The target was a ribonuclease HI family protein from a Nitrospirales bacterium.

Target sequence: MGLKKLDFILYCDGACRGNPGPSSYGVIARLSDQTEVGRGGMFLGSGTNNSAEWQGAVGALKFTEEVMEGPAPRVGLLTGLAVGRVIIRMDSLLVVNQMTGAWKIKEPRLRVFYNQAIAIVQKLNIPVEFEWVPREQNAEADNIANQCLDQRSTVGVRLSGKPGSGHVQVLETP

Starting minibinder sequence: GPPREQEDEFKNLAVKAQKLIARGGTEDQADRAEDLGNRFFDTNEAASGPLTDEQEEKVADIMAELKALIAELEREQQ

Predicted structure:
Amino acid sequence: MGLKKLDFILYCDGACRGNPGPSSYGVIARLSDQTEVGRGGMFLGSGTNNSAEWQGAVGALKFTEEVMEGPAPRVGLLTGLAVGRVIIRMDSLLVVNQMTGAWKIKEPRLRVFYNQAIAIVQKLNIPVEFEWVPREQNAEADNIANQCLDQRSTVGVRLSGKPGSGHVQVLETP
Amino acid sequence: GPPREQEDEFKNLAVKAQKLIARGGTEDQADRAEDLGNRFFDTNEAASGPLTDEQEEKVADIMAELKALIAELEREQQ
């Protein structure tokens, strides 16, 4: 049985104007063959730089959970595929190192997000890796996060060709 | 908080240090890198606007210590 193995790759970014201030996150998800699975973001209200970045990581994991365990129509993008691992890329060194255990989490507010992330990772039962990328490699997620701040709203784009819906969407199965 | 360029510089140097430590660093060097990261991002989180003079001095000290750690690691691995 020859299922094609691909990685599920998400870029995410948190944004905050002021500290504290209006905050948001953006997420873009692709398969390792560059096929875009979806993108979207959320306005979070008041937050800090660190909390926005953490909520971006949690948001990316929630999107992954929805794609992997959602209704049958969403599975169509993965038909004939096996997901080998999930890779979450961020330009937040703090979040990446706290998720990998390289750095301790001292702030109780951030530990709440860490606990949410770990719960999702455990439920997925697929290897999940966090990888730091420089800011220049995260521009798309940053743009979505800034859209959410500008509009003070959720944004999203359907892969099925209806961009700008304002919500993160997964393609329907044929 | 710190200017974007300074934050990006810190992140790039911190990742460089982490890679060098993974190749042949000690546990003490890893603890030092973690301490520098915590101190940098604590300073960033405490800043509600531009850095104060005290915060700028802390960041300068953190950057100097990180560069010294990297130089130490590079010398040991030659």
């Amino acid at each position: 049985m020859g299922l094609k193995k691909l990685d599920f790759i998400l870029y995410c970014d948190g944004a905050c104007r002021g500290n504290p201030g209006p905050s948001s996150y953006g997420v873009i998800a692709r398969l390792s063959d560059q096929t875009e699975v979806g993108r979207g973001g959320m306005f979070l209200g008041s937050g800090t730089n660190n909390s926005a970045e953490w909520q971006g990581a949690v948001g990316a994991l929630k999107f992954t959970e929805e794609v992997m365990e959602g209704p049958a129509p969403r599975v169509g993008l993965l038909t004939g595929l096996a997901v080998g691992r999930v890779i979450i890329r961020m330009d937040s060194l703090l979040v990446v190192n706290q998720m990998t255990g390289a750095w301790k989490i001292k702030e109780p507010r951030l530990r709440v997000f860490y606990n949410q992330a770990i719960a999702i990772v455990q439920k997925l039962n697929i290897p999940v890796e966090f990888e730091w990328v420089p800011r220049e490699q995260n521009a798309e997620a940053d743009n979505i996060a800034n859209q959410c701040l500008d509009q003070r709203s959720t944004v999203g784009v359907r892969l099925s060709g209806k961009p700008g819906s304002g919500h993160v969407q997964v393609l329907e199965t044929p | 908080g710190p200017p974007r360029e300074q934050e990006d510089e810190f992140k790039n140097l911190a990742v460089k240090a982490q890679k060098l430590i993974a190749r042949g660093g000690t546990e003490d060097q890893a603890d030092r890198a973690e301490d520098l990261g915590n101190r940098f991002f604590d300073t960033n989180e405490a800043a509600s606007g531009p850095l104060t003079d005290e915060q700028e001095e802390k960041v300068a000290d953190i950057m100097a210590e990180l560069k010294a750690l990297i130089a130490e690691l590079e010398r040991e691995q030659q």

All structures and binding outcomes described here were computed predictions, and none was measured experimentally.

Round 1 changed Glu57 to Ala in the binder's third helix, and predicted binding was essentially unchanged. Neither side chain made a lasting contact with the target, so the interface apparently had no need of this charge. The starting design remained the parent sequence.

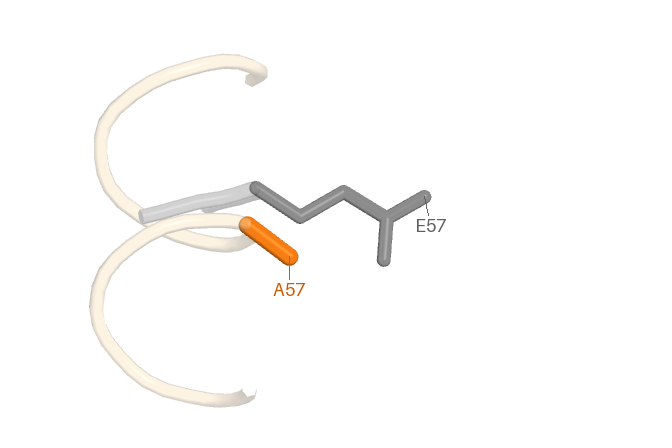
Glu57 to Ala, with the old side chain in gray and the new in orange; target residues, blue in close-ups, are too distant to appear. In every panel, a dashed line is a polar contact in that particular model; a bond that most other predictions lack is treated as absent in the text.

Round 2 combined Lys11 to Leu and Val15 to Ile in the first helix, and the variant was predicted to bind far worse. Both original residues had rested against target Leu93 and Trp132, and Lys11 had also hydrogen-bonded to the backbone of target Asp91. The variant could not be placed reliably on the target, and neither substitution could be singled out.

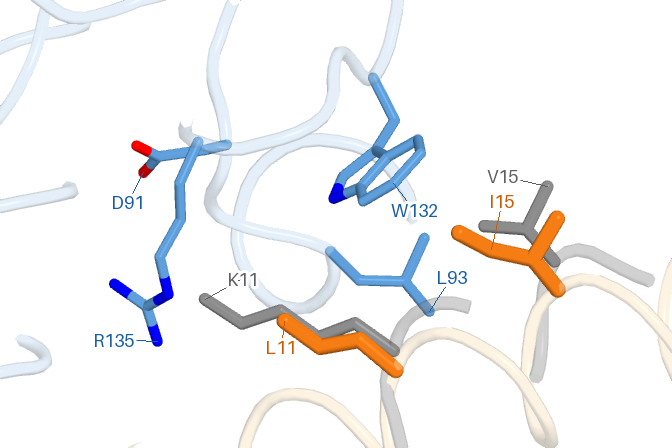
Lys11 to Leu and Val15 to Ile, with target Asp91, Leu93, Trp132 and Arg135.

In round 3, Lys11 to Met and, in the second helix, Phe41 to Tyr left predicted binding about the same. Met11 lost the bond to target Asp91 but still lay against Leu93 and Trp132, without placing a positive charge near Arg135. Tyr41 retained contact with target Leu94 and Trp103 and added a hydrogen bond to the Leu94 backbone, while binder Glu7 gained a salt bridge to target Arg135. Gains and losses may have balanced, and the pair was not kept.

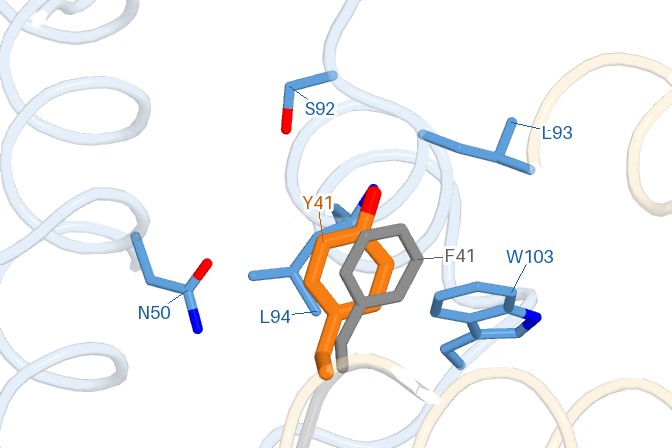
Phe41 to Tyr, with target Leu93, Leu94 and Trp103.

Round 4 paired Phe41 to Leu with Glu45 to Asp in the second helix, and predicted binding was much weaker. Leu41 still reached target Leu94 and Trp103, but Asp45 exchanged the glutamate's hydrogen bonds and packing with target Thr48 and Asn50 for a side-chain bond to Asn19. Binder Val15 also lost touch with target Leu93. The shorter acid, the missing aromatic ring or both may have been responsible.

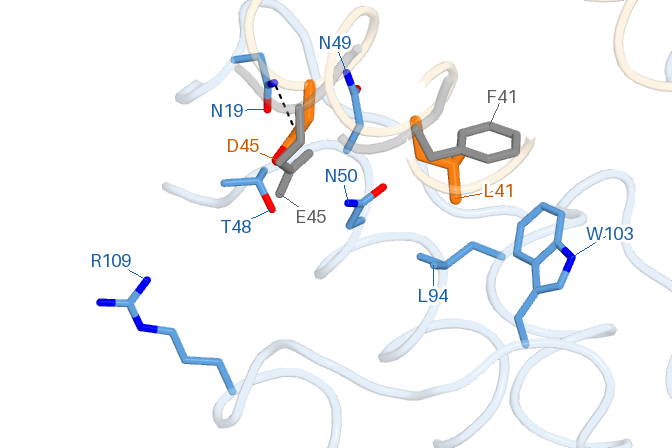
Phe41 to Leu and Glu45 to Asp, with target Asn19, Thr48, Asn50, Leu94 and Trp103.

Round 5, Glu34 to Val in the second helix, was far inferior by the score. The glutamate had lain against target Trp103 and hydrogen-bonded to the backbone of Lys104. Valine's short, nonpolar side chain cannot form that bond, which may explain why no dependable binding arrangement emerged.

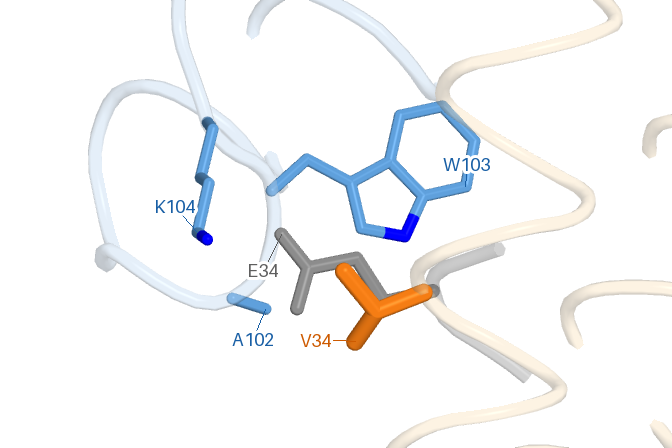
Glu34 to Val, with target Ala102, Trp103 and Lys104.

Round 6 changed Glu45 to Thr, and the variant was predicted to bind much more weakly. Its position on the target was uncertain. Threonine can form hydrogen bonds, but was probably too short to reproduce those that glutamate made with target Thr48 and Asn50.

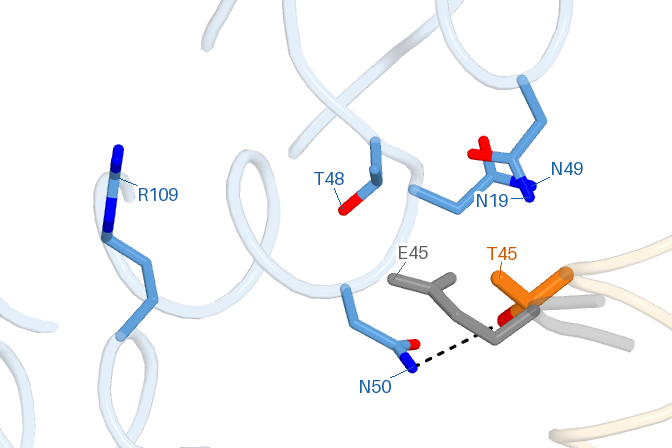
Glu45 to Thr, with target Asn19, Thr48 and Asn50.

Round 7 changed Asn38 to His in the second helix, and the variant was predicted to bind better. Asparagine had only grazed target Lys104 and Lys106, whereas histidine settled against Lys106, plausibly because its ring offered more surface to the long lysine side chain. This design became the parent sequence.

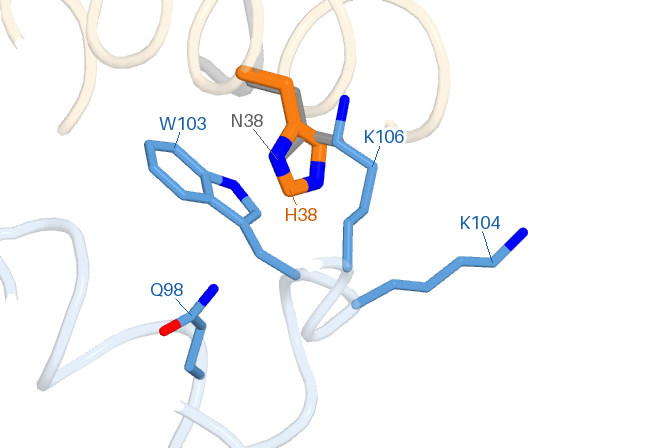
Asn38 to His, with target Gln98, Trp103, Lys104 and Lys106.

In round 8, Asp8 to Gly in the first helix and Asp42 to Gln in the second made predicted binding far worse. The salt bridges from Asp8 to target Arg135 and from Asp42 to target Lys106 both disappeared, and binder Arg4 lost contact with Arg135. Removing the complementary charges was a likely cause, although glycine may also have loosened the helix.

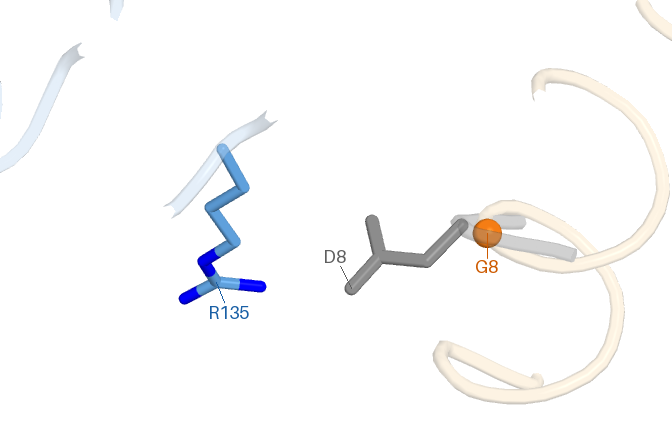
Asp8 to Gly, with target Arg135.

Round 9 combined Glu34 to Leu with Glu45 to Met and was far inferior by the score. In the parent sequence, Glu34 bonded to the target's Lys104 backbone, while Glu45 bonded to target Asn19 and Thr48 and formed a salt bridge with Arg109. The variant yielded no trustworthy complex, suggesting that hydrophobic bulk could not replace these polar interactions.

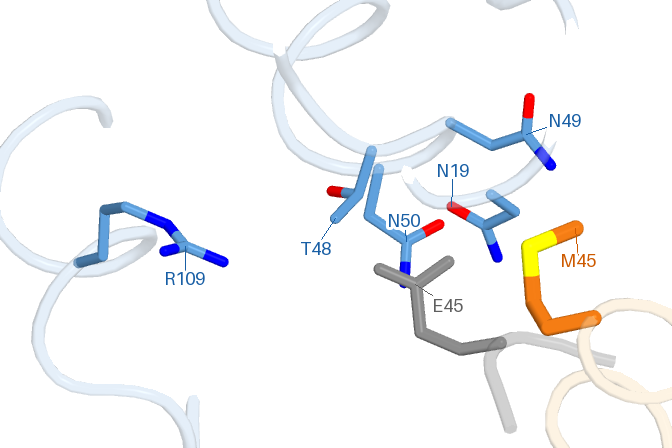
Glu45 to Met, with target Asn19, Thr48, Asn50 and Arg109.

Round 10 introduced Leu66 to Val and Ile70 to Val in the third helix, and the variant was predicted to bind more tightly. Neither position consistently touched the target before or after, so the contacts did not explain the gain. The smaller side chains might have adjusted the binder's own packing. Both substitutions were carried into the parent sequence alongside His38.

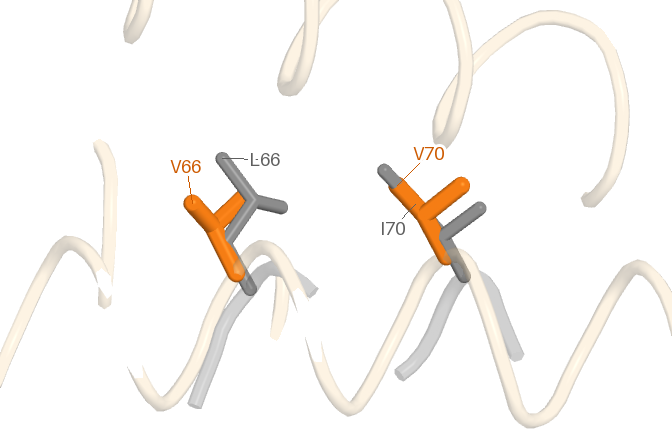
Leu66 to Val and Ile70 to Val, with no target residue near enough to show.

In round 11, Glu45 to Asp on its own weakened predicted binding. Asp45 kept its backbone hydrogen bond to target Asn19 and still touched Asn50, but lost contact with Thr48 and the bond to the Asn50 backbone. Because the charge was conserved, the result pointed to the extra reach of glutamate.

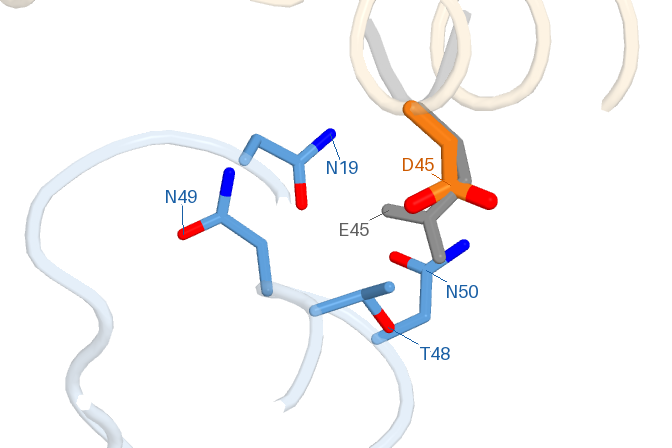
Glu45 to Asp, with target Asn19, Thr48, Asn49 and Asn50.

Round 12 changed Asp8 to Arg, and the variant was predicted to bind far worse. A salt bridge to target Glu136 replaced the one to Arg135. The new pairing apparently did not compensate, perhaps because it brought another positive charge into a region already holding binder Arg4 and target Arg135.

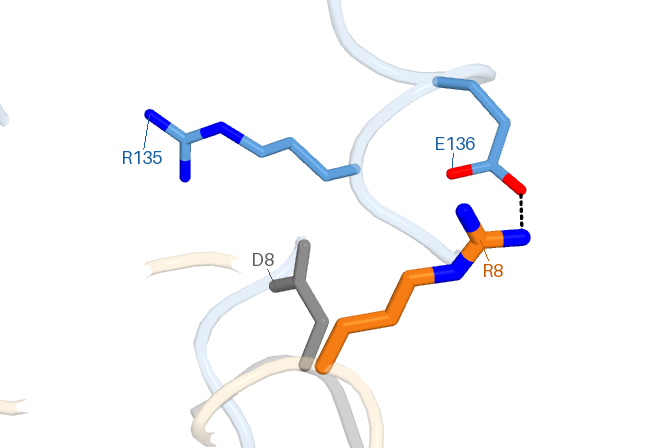
Asp8 to Arg, with target Arg135 and Glu136.

Round 13, Gly37 to Ser in the second helix, gave much weaker predicted binding. Glycine had scarcely met target Trp103, whereas serine pressed against it, and binder His38 lost the hydrogen bond it had been making to the target's Lys104 backbone. Even a small side chain may have crowded the tryptophan and disturbed the fit nearby.

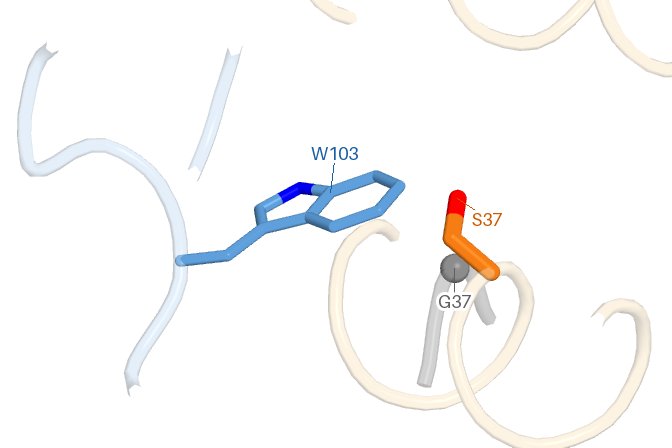
Gly37 to Ser, with target Trp103.

Round 14 paired Arg4 to Val, in the first helix, with Glu45 to Asp, and was inferior by the score. Val4 preserved contact with target Arg135 while removing a like charge. Asp45, however, held only its backbone bond to target Asn19, and the loss of Thr48 and Asn50 contacts was the likelier cause, given round 11.

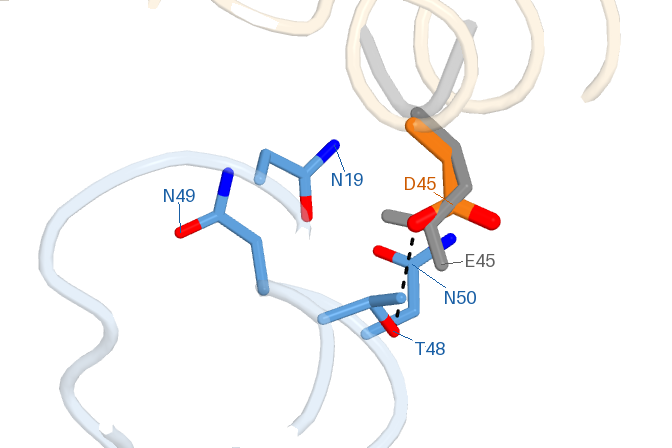
Glu45 to Asp, beside target Asn19, Thr48, Asn49 and Asn50.

Round 15 changed Phe41 to Ile, and the variant was predicted to bind worse. Isoleucine kept contact with target Trp103 but shifted from Leu93 to Leu94. Binder Lys11, His38 and Glu45 gained contacts with target Leu93, Trp103 and Asn50, respectively, while Val15 parted from target Leu93 and Glu45 from target Thr48. The branched side chain seemed to seat the helices less favorably than a flat ring.

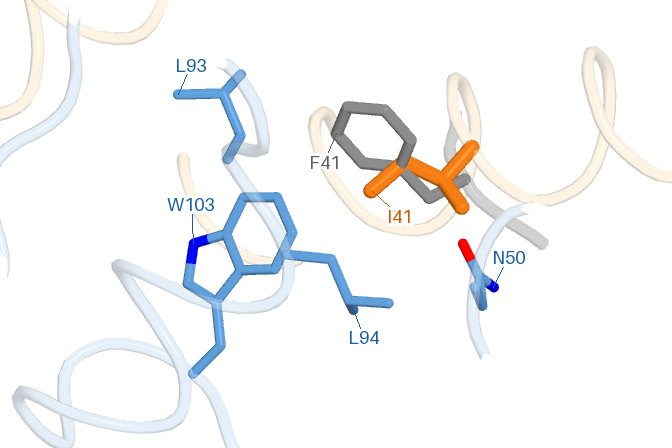
Phe41 to Ile, with target Asn50, Leu93, Leu94 and Trp103.

In round 16, Arg4 to Val alone was comparable to the parent sequence by the score and was not retained. Valine stayed against target Arg135, and binder Lys11 gained contact with target Leu93. Relieving the repulsion between the arginines appeared to matter little.

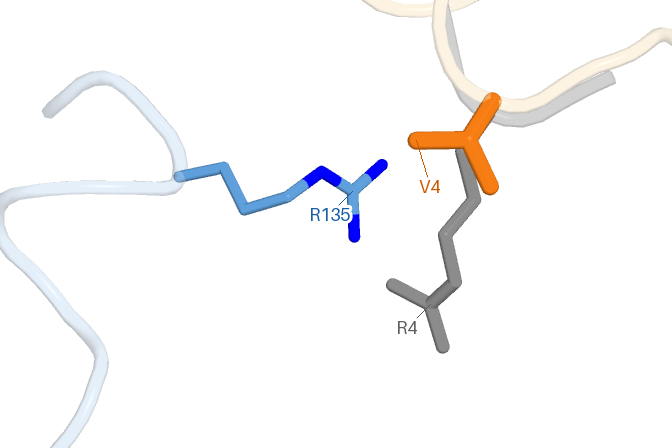
Arg4 to Val, with target Arg135.

Round 17 combined Glu45 to Asp with Ala64 to Thr in the third helix, and predicted binding was weaker. Position 64 had no stable target contact in either form. Asp45 again lost the interactions with target Thr48 and Asn50 and now lay near the negatively charged target Glu107, making it the more probable cause.

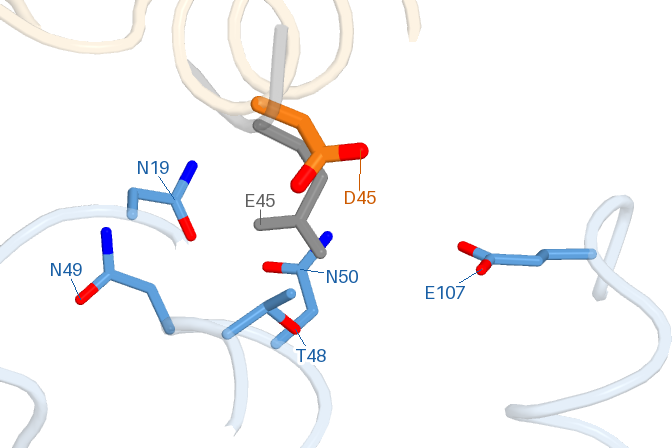
Glu45 to Asp, with target Asn19, Thr48, Asn50 and Glu107.

Round 18 introduced Glu7 to Leu in the first helix and Asn44 to Ile in the second, and the variant was predicted to bind far worse. Glu7 had only brushed target Arg135, as had Asn44 target Asn19 and Asn49. The variant had no reliably modelled orientation, and such marginal contacts did not explain so large a loss.

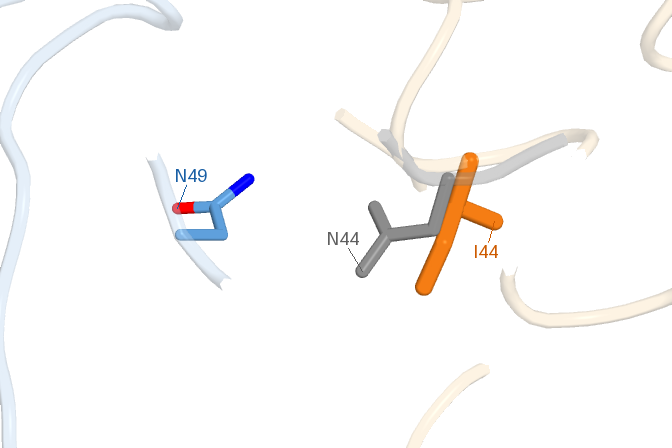
Asn44 to Ile, overlaid on the parent sequence's pose, with target Asn49.

The best design was that of round 10, which carried Asn38 to His, Leu66 to Val and Ile70 to Val. Its interface was modelled with confidence, and it was predicted to bind far better than the starting design.

Final sequence: GPPREQEDEFKNLAVKAQKLIARGGTEDQADRAEDLGHRFFDTNEAASGPLTDEQEEKVADIMAEVKALVAELEREQQ

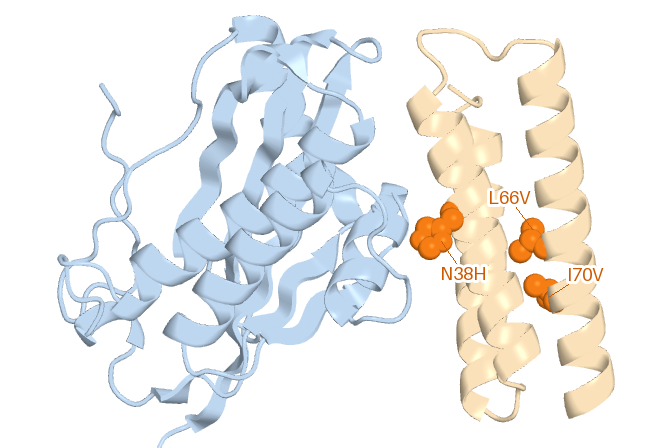
The final complex, with the target in pale blue, the binder in pale orange and the substituted His38, Val66 and Val70 side chains as orange spheres.

Overall, the predictions favored a binder that met this target with two helices. On the first, they favored an acid at position 8 facing target Arg135, and side chains at 11 and 15 that covered target Leu93 and Trp132, while binder Gln18, never varied, bonded to target Asn97. On the second, they favored Glu34 and His38 along the target loop from Trp103 to Lys106, glycine at 37 to leave room for Trp103, and an aromatic ring at 41 against the same tryptophan. They also favored the full length of glutamate at 45 to reach target Thr48 and Asn50, and probably an acid at 42 opposite target Lys106. Away from the interface, valines at 66 and 70 helped as a pair, while positions 4 and 57 tolerated the substitutions tried. The predictions argued against reversing the charge at 8, enlarging 37, placing a branched aliphatic residue at 41, shortening 45, or trading the hydrogen-bonding glutamates for hydrophobic side chains.